The starting design here is a nanobody, a single-domain antibody fragment, posed against a bacterial STAS domain-containing protein. It grips mainly with the third of its three binding loops, CDR3, while CDR1 and CDR2 cover the neighbouring ground.

Target sequence: MPKVEVRISGAPEKEKIQSKLAFSAIVKGDVIIQSRLESDATLNDHLVWLWGMLKNERRFLKTLQAEGARISCHCTTSKREIHLLPNAAEMIHLLGIELIIETKSSS
Starting nanobody sequence: QVQLVESGGGLVQAGGSLRLSCAASESLSSFLGMGWFRQAPGPEREFVATILWDGGNTYYRNSVKGRFTISRDNAKNTVYLQMNNMKPEDTAVYYCAAERRIFSTYAEDYRYWGQGTQVTVSS

Residues are numbered straight along each chain as shown. On the target, the site combines loop residues (Ala22, Phe23, Arg36 to Ala41, Lys55, Asn56) with helix residues (Asp45, Val48, Trp49, Trp51, Gly52, Met53). In CDR3, the binder's Ile102 and Phe103 cover greasy surface around the target's Trp49, and Phe103's backbone also hydrogen-bonds to Trp49. The side chains of Ser104, Thr105 and Tyr106 hydrogen-bond to target backbone between Arg36 and Glu38, and Thr105 pairs with Arg36 backbone to backbone. Glu108 and Asp109 form salt bridges with Arg36. From CDR2, Leu52 lies against Gly52, Asp54 hydrogen-bonds to Asn56, and Tyr59 covers Leu37, Ala41 and Asp45. Leu32 in CDR1 touches Met53, and Asn62, in the framework, hydrogen-bonds to Asp40.

Nothing here was tested at the bench: the structures and the effects on binding are all model predictions. Each round edits the parent, meaning the best design so far.

The first round was D54Q/F103I/T105V, and it ranked far worse than the parent, which stayed. Asp54 had bonded to Asn56, Phe103 had covered Trp49 and Met53, and Thr105 had held Arg36 and Glu38. With the edits in, the model could no longer place the binder with confidence. Valine is about threonine's size but has no hydroxyl, so lost hydrogen bonding at 105 may have contributed; the three edits can't be separated.

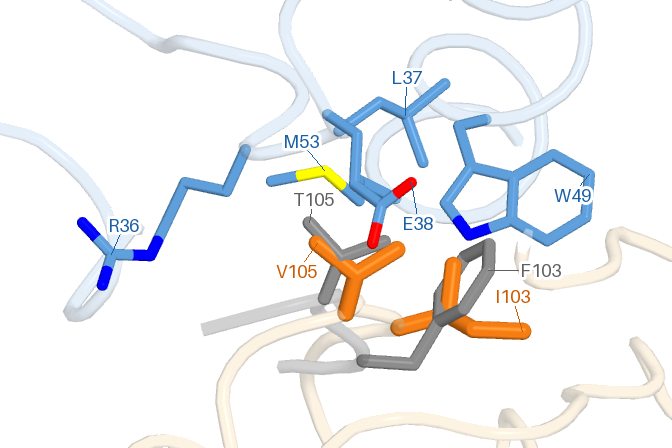
Close-up of T105V and F103I, old side chains gray and new ones orange, with target residues Arg36, Leu37, Glu38, Trp49 and Met53 in blue. Here and below, any dashes link polar atoms that lie close in one sampled model; a bond that most other predictions lack is treated as absent in the text.

Round two tried D54Y/N57D/S104D. By the model it was much less likely to bind, so the parent carried on. Asp54 and Ser104 each had a hydrogen bond to the target, to Asn56 and to the backbone of Arg36, while Asn57 in CDR2 only grazed Val48 and Gly52. No trustworthy pose came back. Tyrosine is far bulkier than aspartate and uncharged, so it may be a poor stand-in at 54, though any of the three could be to blame.

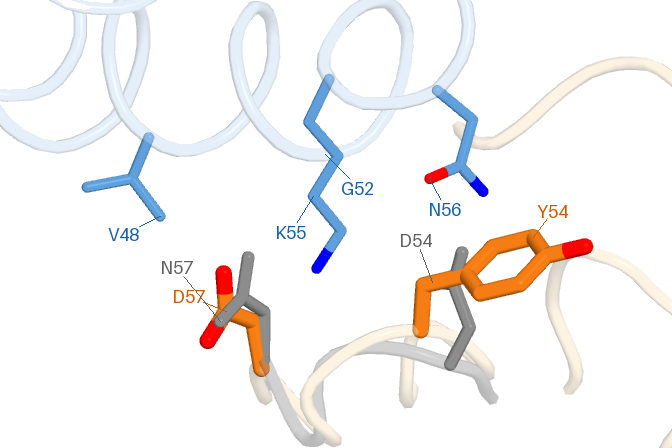
D54Y and N57D, with the variant laid onto the earlier design's pose, near target residues Val48, Gly52, Lys55 and Asn56.

Next came F103M/Y106F/D109Y. Computed binding went down sharply, and the parent was kept. Phe103 had lain over Trp49 and Met53, Tyr106 had used its side chain to bond to Leu37's backbone, and Asp109 had paired with Arg36. Phenylalanine lacks tyrosine's hydroxyl and tyrosine lacks aspartate's charge, so two polar contacts probably went at once. The predicted pose was too uncertain to show which loss mattered most.

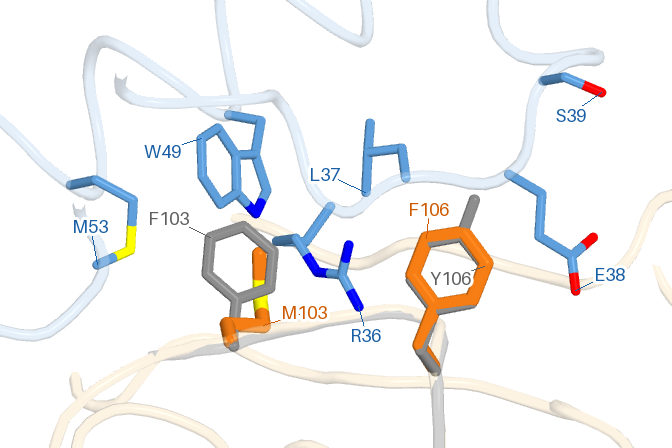
Y106F and F103M, with the variant laid onto the earlier design's pose, beside target residues Arg36, Leu37, Glu38, Ser39, Trp49 and Met53.

The fourth round combined L52A/I102P/D109I, and it was far inferior by the score. The parent stood. Leu52 had rested on Gly52, Ile102 had filled the space between Phe23, Arg36 and Trp49, and Asp109 had its salt bridge to Arg36. Isoleucine can't form a salt bridge, and proline restricts the backbone, so CDR3 may have suffered twice. Again, the model offered no pose to rely on.

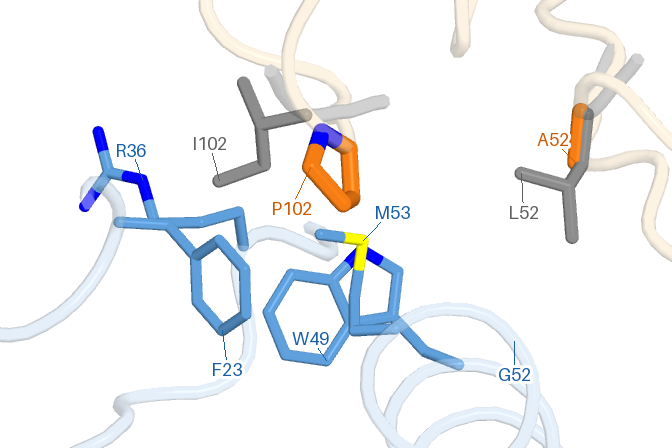
I102P and L52A, with the variant laid onto the earlier design's pose, and target residues Phe23, Arg36, Trp49, Gly52 and Met53.

L32V/L52R/W53Y followed and ranked worse, so the parent didn't change. Before, Leu32 had touched Met53 and Leu52 had touched Gly52, while Trp53 in CDR2 had no lasting contact. Afterwards none of the three positions held on to the target. A likely reason is that a greasy contact at 52 was given up for a large, charged arginine that found no partner.

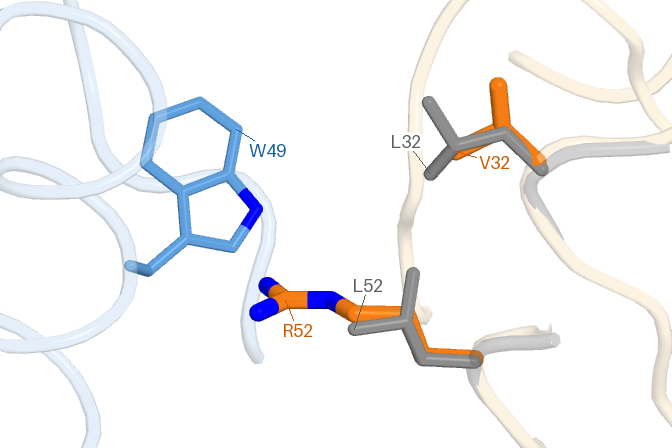
L52R and L32V, with the old binder laid onto the new pose, and target residue Trp49.

Round six, L32Y/L52S/F103I, also ranked worse, and the parent was retained. Tyr32 actually gained something: it still covered Met53 and added a side-chain hydrogen bond to the backbone of Gly52. But Ser52 lost its contact, and Ile103 kept only the hydrogen bond from its backbone to Trp49. Elsewhere, Tyr59 let go of Asp45 and Ile102 of Phe23. The simplest inference is that the new hydrogen bond didn't pay for the greasy surface lost.

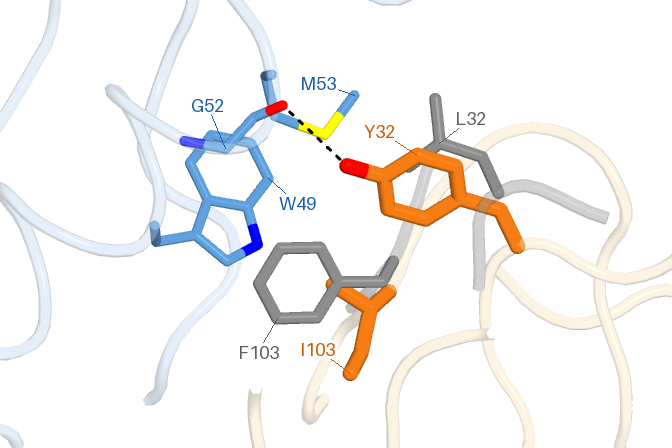
F103I and L32Y near target residues Trp49, Gly52 and Met53.

Then a single edit, Y106G, which was predicted to be strongly harmful; the parent held. Because it was alone, the effect belongs to this position. Tyr106 had lain against Arg36 and Leu37 and hydrogen-bonded to Leu37's backbone. Glycine has no side chain to do either, which probably explains why the model lost confidence in the pose.

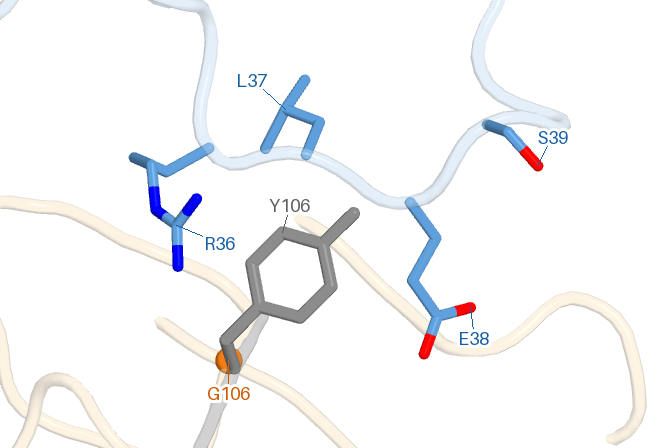
Y106G, with the variant laid onto the earlier design's pose, and target residues Arg36, Leu37, Glu38 and Ser39.

D54Y/S104N/Y106I was the eighth round, and the model made it far less likely to bind than the parent, which was kept. All three original side chains had hydrogen-bonded to the target: Asp54 to Asn56, Ser104 to the backbone of Arg36, Tyr106 to that of Leu37. Isoleucine is greasy but can't hydrogen-bond, so it could replace only part of what Tyr106 did. No confident pose remained to apportion the blame.

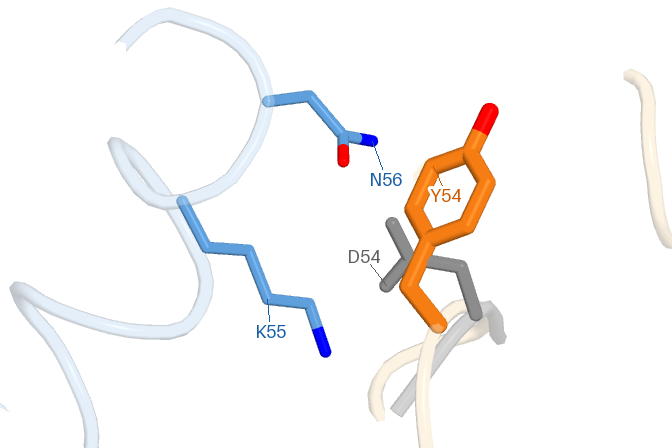
D54Y, with the variant laid onto the earlier design's pose, and target residues Lys55 and Asn56.

T105I, another lone edit, ranked far worse, and the parent remained. Thr105 had touched Leu37 and Glu38, and its hydroxyl had bonded to the backbone of Arg36 and Glu38. Isoleucine is larger and has no hydroxyl. Either difference could be the problem, and this round alone can't say which; the model simply stopped trusting the interface.

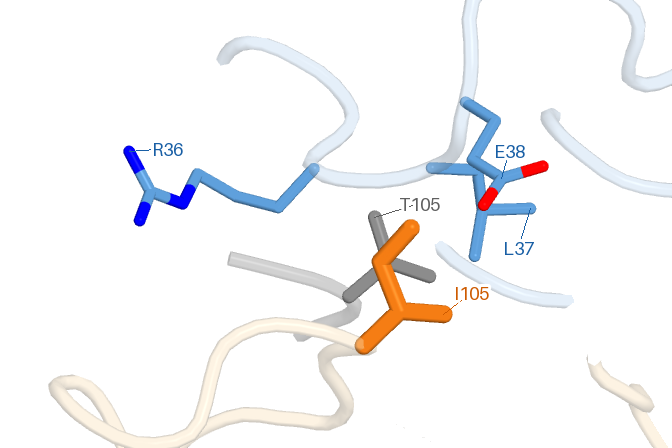
T105I against target residues Arg36, Leu37 and Glu38.

In round ten, Y59H/T105N/Y106R, computed binding fell a long way and the parent was unchanged. Tyr59 had spread over Leu37, Ala41 and Asp45, and Tyr106 had covered Arg36 and Leu37. Arginine at 106 would put positive charge near the target's own Arg36, a plausible source of repulsion. The other two edits may have hurt as well, and the pose was too unsure to tell.

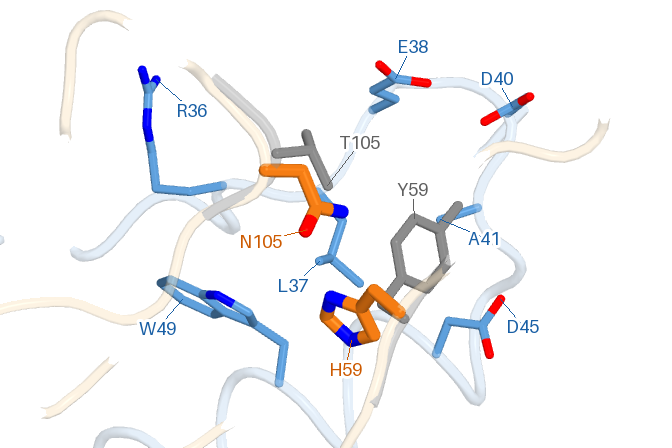
Y59H and T105N, with the variant laid onto the earlier design's pose, and target residues Arg36, Leu37, Glu38, Asp40, Ala41, Asp45 and Trp49.

T105A went in by itself and ranked better than the parent, so it was carried forward. On paper it lost contacts: the side-chain hydrogen bonds to Arg36 and Glu38 went, as did Ile102's touch on Phe23. The backbone pairing with Arg36 and the contact with Leu37 survived. The contacts therefore don't explain the gain. Set beside T105I, though, it suggests that a small side chain suits this spot better than a bulky one.

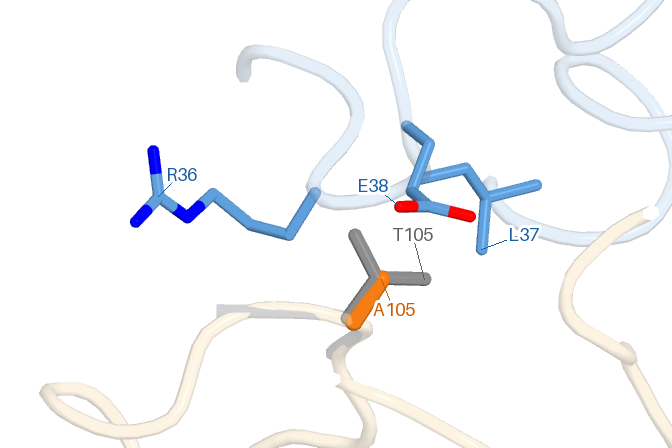
T105A with target residues Arg36, Leu37 and Glu38.

With Ala105 now in the parent, R101K/F103D/S104T was tried. It was far inferior by the score and wasn't kept. Arg101 in CDR3 only skimmed Ala22, Phe23 and Met53, whereas Phe103 sat on Trp49 and Met53. Aspartate puts a charge where an aromatic ring had met greasy surface, a likely mismatch. Ser104's bond to the backbone of Arg36 was also at stake, and the binder could no longer be placed reliably.

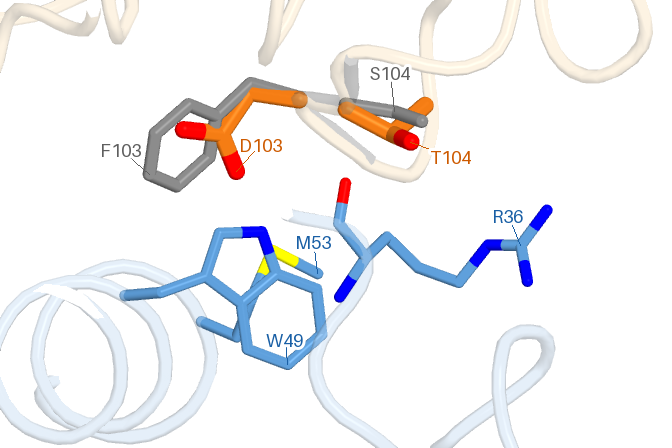
F103D and S104T, with the variant laid onto the earlier design's pose, and target residues Arg36, Trp49 and Met53.

N57I/F103N/Y106N came next and was predicted to be very harmful, so the parent stayed put. Asn57 had been resting on Val48, Phe103 on Trp49 and Met53, and Tyr106 on Arg36 and Leu37. Two aromatic side chains became small polar ones in a single step, and that loss of greasy cover is the probable cause. Nothing can be concluded about Ile57 from this round, as no dependable pose survived.

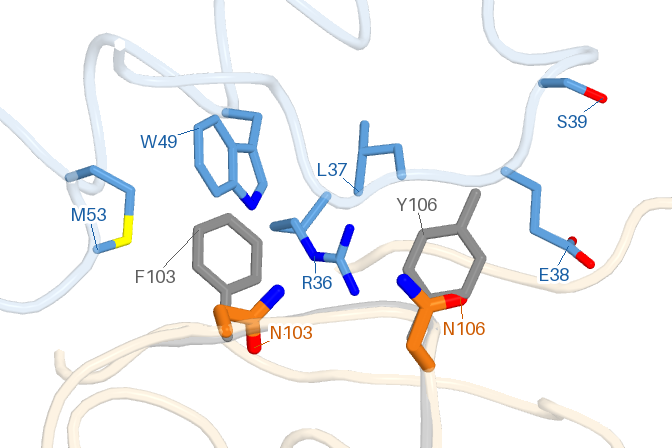
F103N and Y106N, with the variant laid onto the earlier design's pose, and target residues Arg36, Leu37, Glu38, Ser39, Trp49 and Met53.

The fourteenth round, L52H/Y59W/Y106S, ranked far worse too, leaving the parent in place. Leu52 had touched Gly52, Tyr59 had covered Leu37, Glu38, Ala41 and Asp45, and Tyr106 had bridged Arg36 and Leu37. Serine keeps a hydroxyl but not the ring, so it is probably too small to cover the same surface. How much the other two edits added is unknown, since the pose was lost.

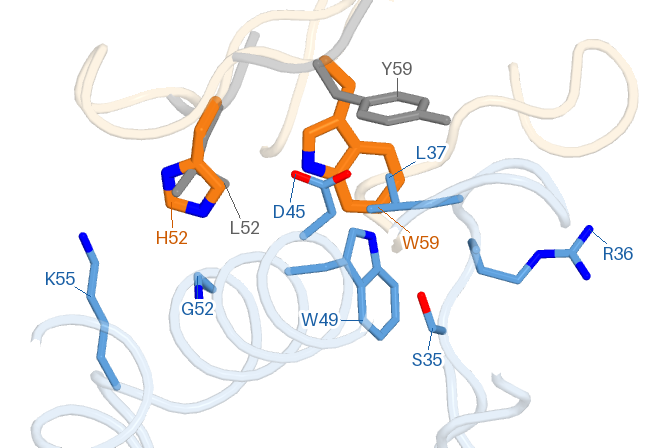
Y59W and L52H, with the variant laid onto the earlier design's pose, and target residues Ser35, Arg36, Leu37, Asp45, Trp49, Gly52 and Lys55.

L32I/R101L/I102N was far less likely to bind, by the model, and the parent was kept. This time the contacts could be read. Ile32 still covered Met53, and Leu101 grazed the same residues as Arg101 had. Asn102, however, made only glancing contact where Ile102 had sat firmly on Arg36, Trp49 and Met53, and Ser104 lost its bond to Arg36's backbone. Polar asparagine in a greasy spot is the likeliest culprit, though not an isolated one.

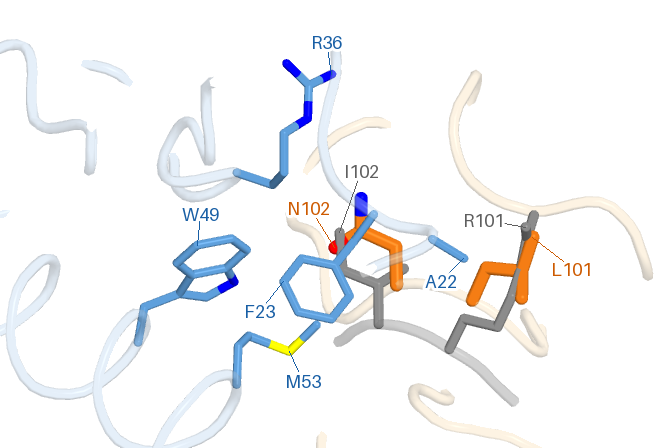
I102N and R101L with target residues Ala22, Phe23, Arg36, Trp49 and Met53.

R101N, on its own, was predicted to be harmless: it ranked about level with the parent, which was retained. Asn101 lightly touched Ala22, Phe23 and Met53, just as Arg101 had. Neither arginine's charge nor its length seems to earn much here.

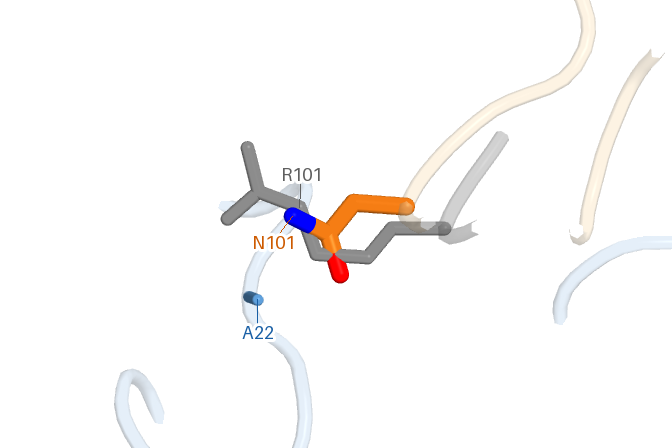
R101N with target residue Ala22.

G33S, also alone, ranked worse, and the parent stayed. Gly33 sits in CDR1 and had no steady contact with the target, nor did Ser33. What changed was elsewhere: Phe103 no longer covered Met53. Serine is larger than glycine, so it may have disturbed the binder's own packing.

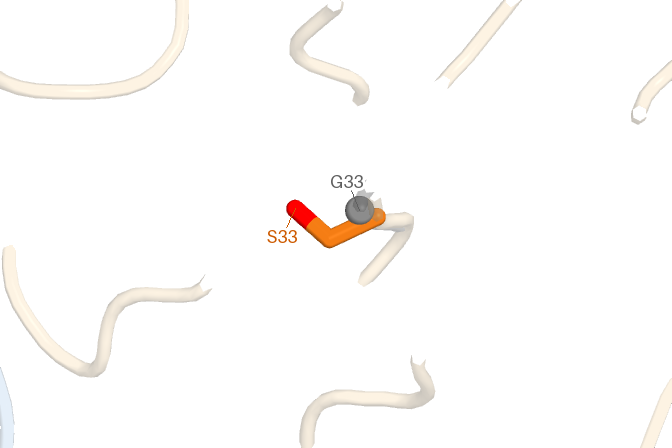
G33S, where no target residue is close enough to be drawn.

Round eighteen was W53Y/N57I/A105S. It ranked better and became the new parent. Tyr53 gained a hydrogen bond to Asn56, where Trp53 had only brushed Lys55 and Asn56. Ile57 kept the contact with Val48. Ser105 kept the backbone pairing with Arg36 and regained side-chain hydrogen bonds to the backbone of Arg36 and Glu38, while Ile102 touched Phe23 again. Serine probably helps by combining a hydroxyl with small size, but the three edits share the credit.

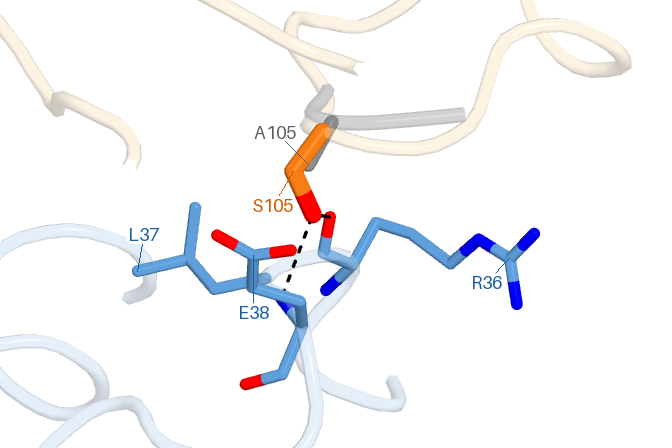
A105S with target residues Arg36, Leu37 and Glu38.

D109T was tested singly on that new parent. Computed binding dropped heavily, and the edit was dropped. Asp109 had formed a salt bridge with Arg36; threonine is polar but uncharged and can't. Glu108 still carried its own negative charge, yet that apparently wasn't enough to keep the pose confident.

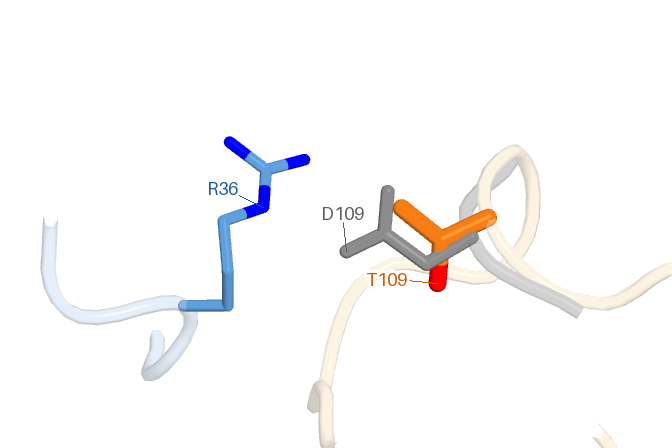
D109T, with the variant laid onto the earlier design's pose, and target residue Arg36.

The overall best is therefore the round-eighteen design, which differs from the start by W53Y/N57I/T105S and ranks far better than it did. Its modelled interface is confident, and Asp54 now forms a salt bridge with Lys55.

Final nanobody sequence: QVQLVESGGGLVQAGGSLRLSCAASESLSSFLGMGWFRQAPGPEREFVATILYDGGITYYRNSVKGRFTISRDNAKNTVYLQMNNMKPEDTAVYYCAAERRIFSSYAEDYRYWGQGTQVTVSS

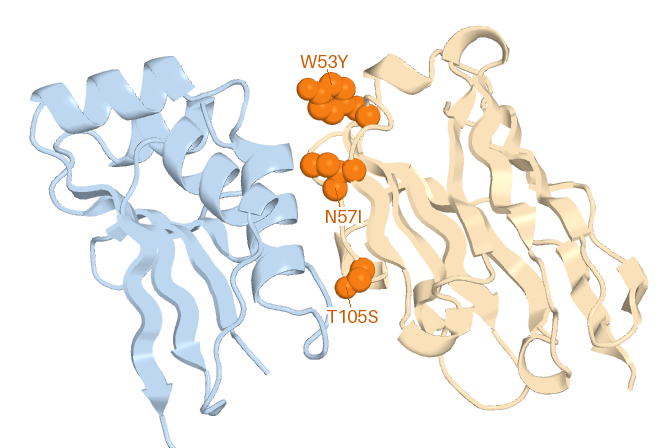
The whole final complex, target pale blue and binder pale orange, with the side chains that differ from the start as orange spheres.

What does this target want from a binder? The predictions favor a CDR3 built around Arg36 and Trp49. Keep the negative charge at 109: losing it alone was very costly. Glu108 makes the same kind of salt bridge but was never varied. Keep tyrosine at 106, where glycine alone failed badly and every other replacement failed in company. At 105, choose something small: alanine beat threonine, and serine appeared in the best design, while isoleucine alone was very poor.

Greasy side chains look right at 102 and 103, facing Trp49 and its neighbours, and serine looks right at 104, but those positions were only changed alongside others. The same doubt covers Leu52, Asp54 and Tyr59, where no replacement appeared in a better design. Tyr53 and Ile57 came in with a winning set, so their separate worth is unknown. Position 101 is forgiving, at least of asparagine. Gly33 is best left alone even though it doesn't touch the target. Above all, avoid removing charge opposite Arg36, bulk at 105, and polar or charged swaps on the surface that covers Trp49.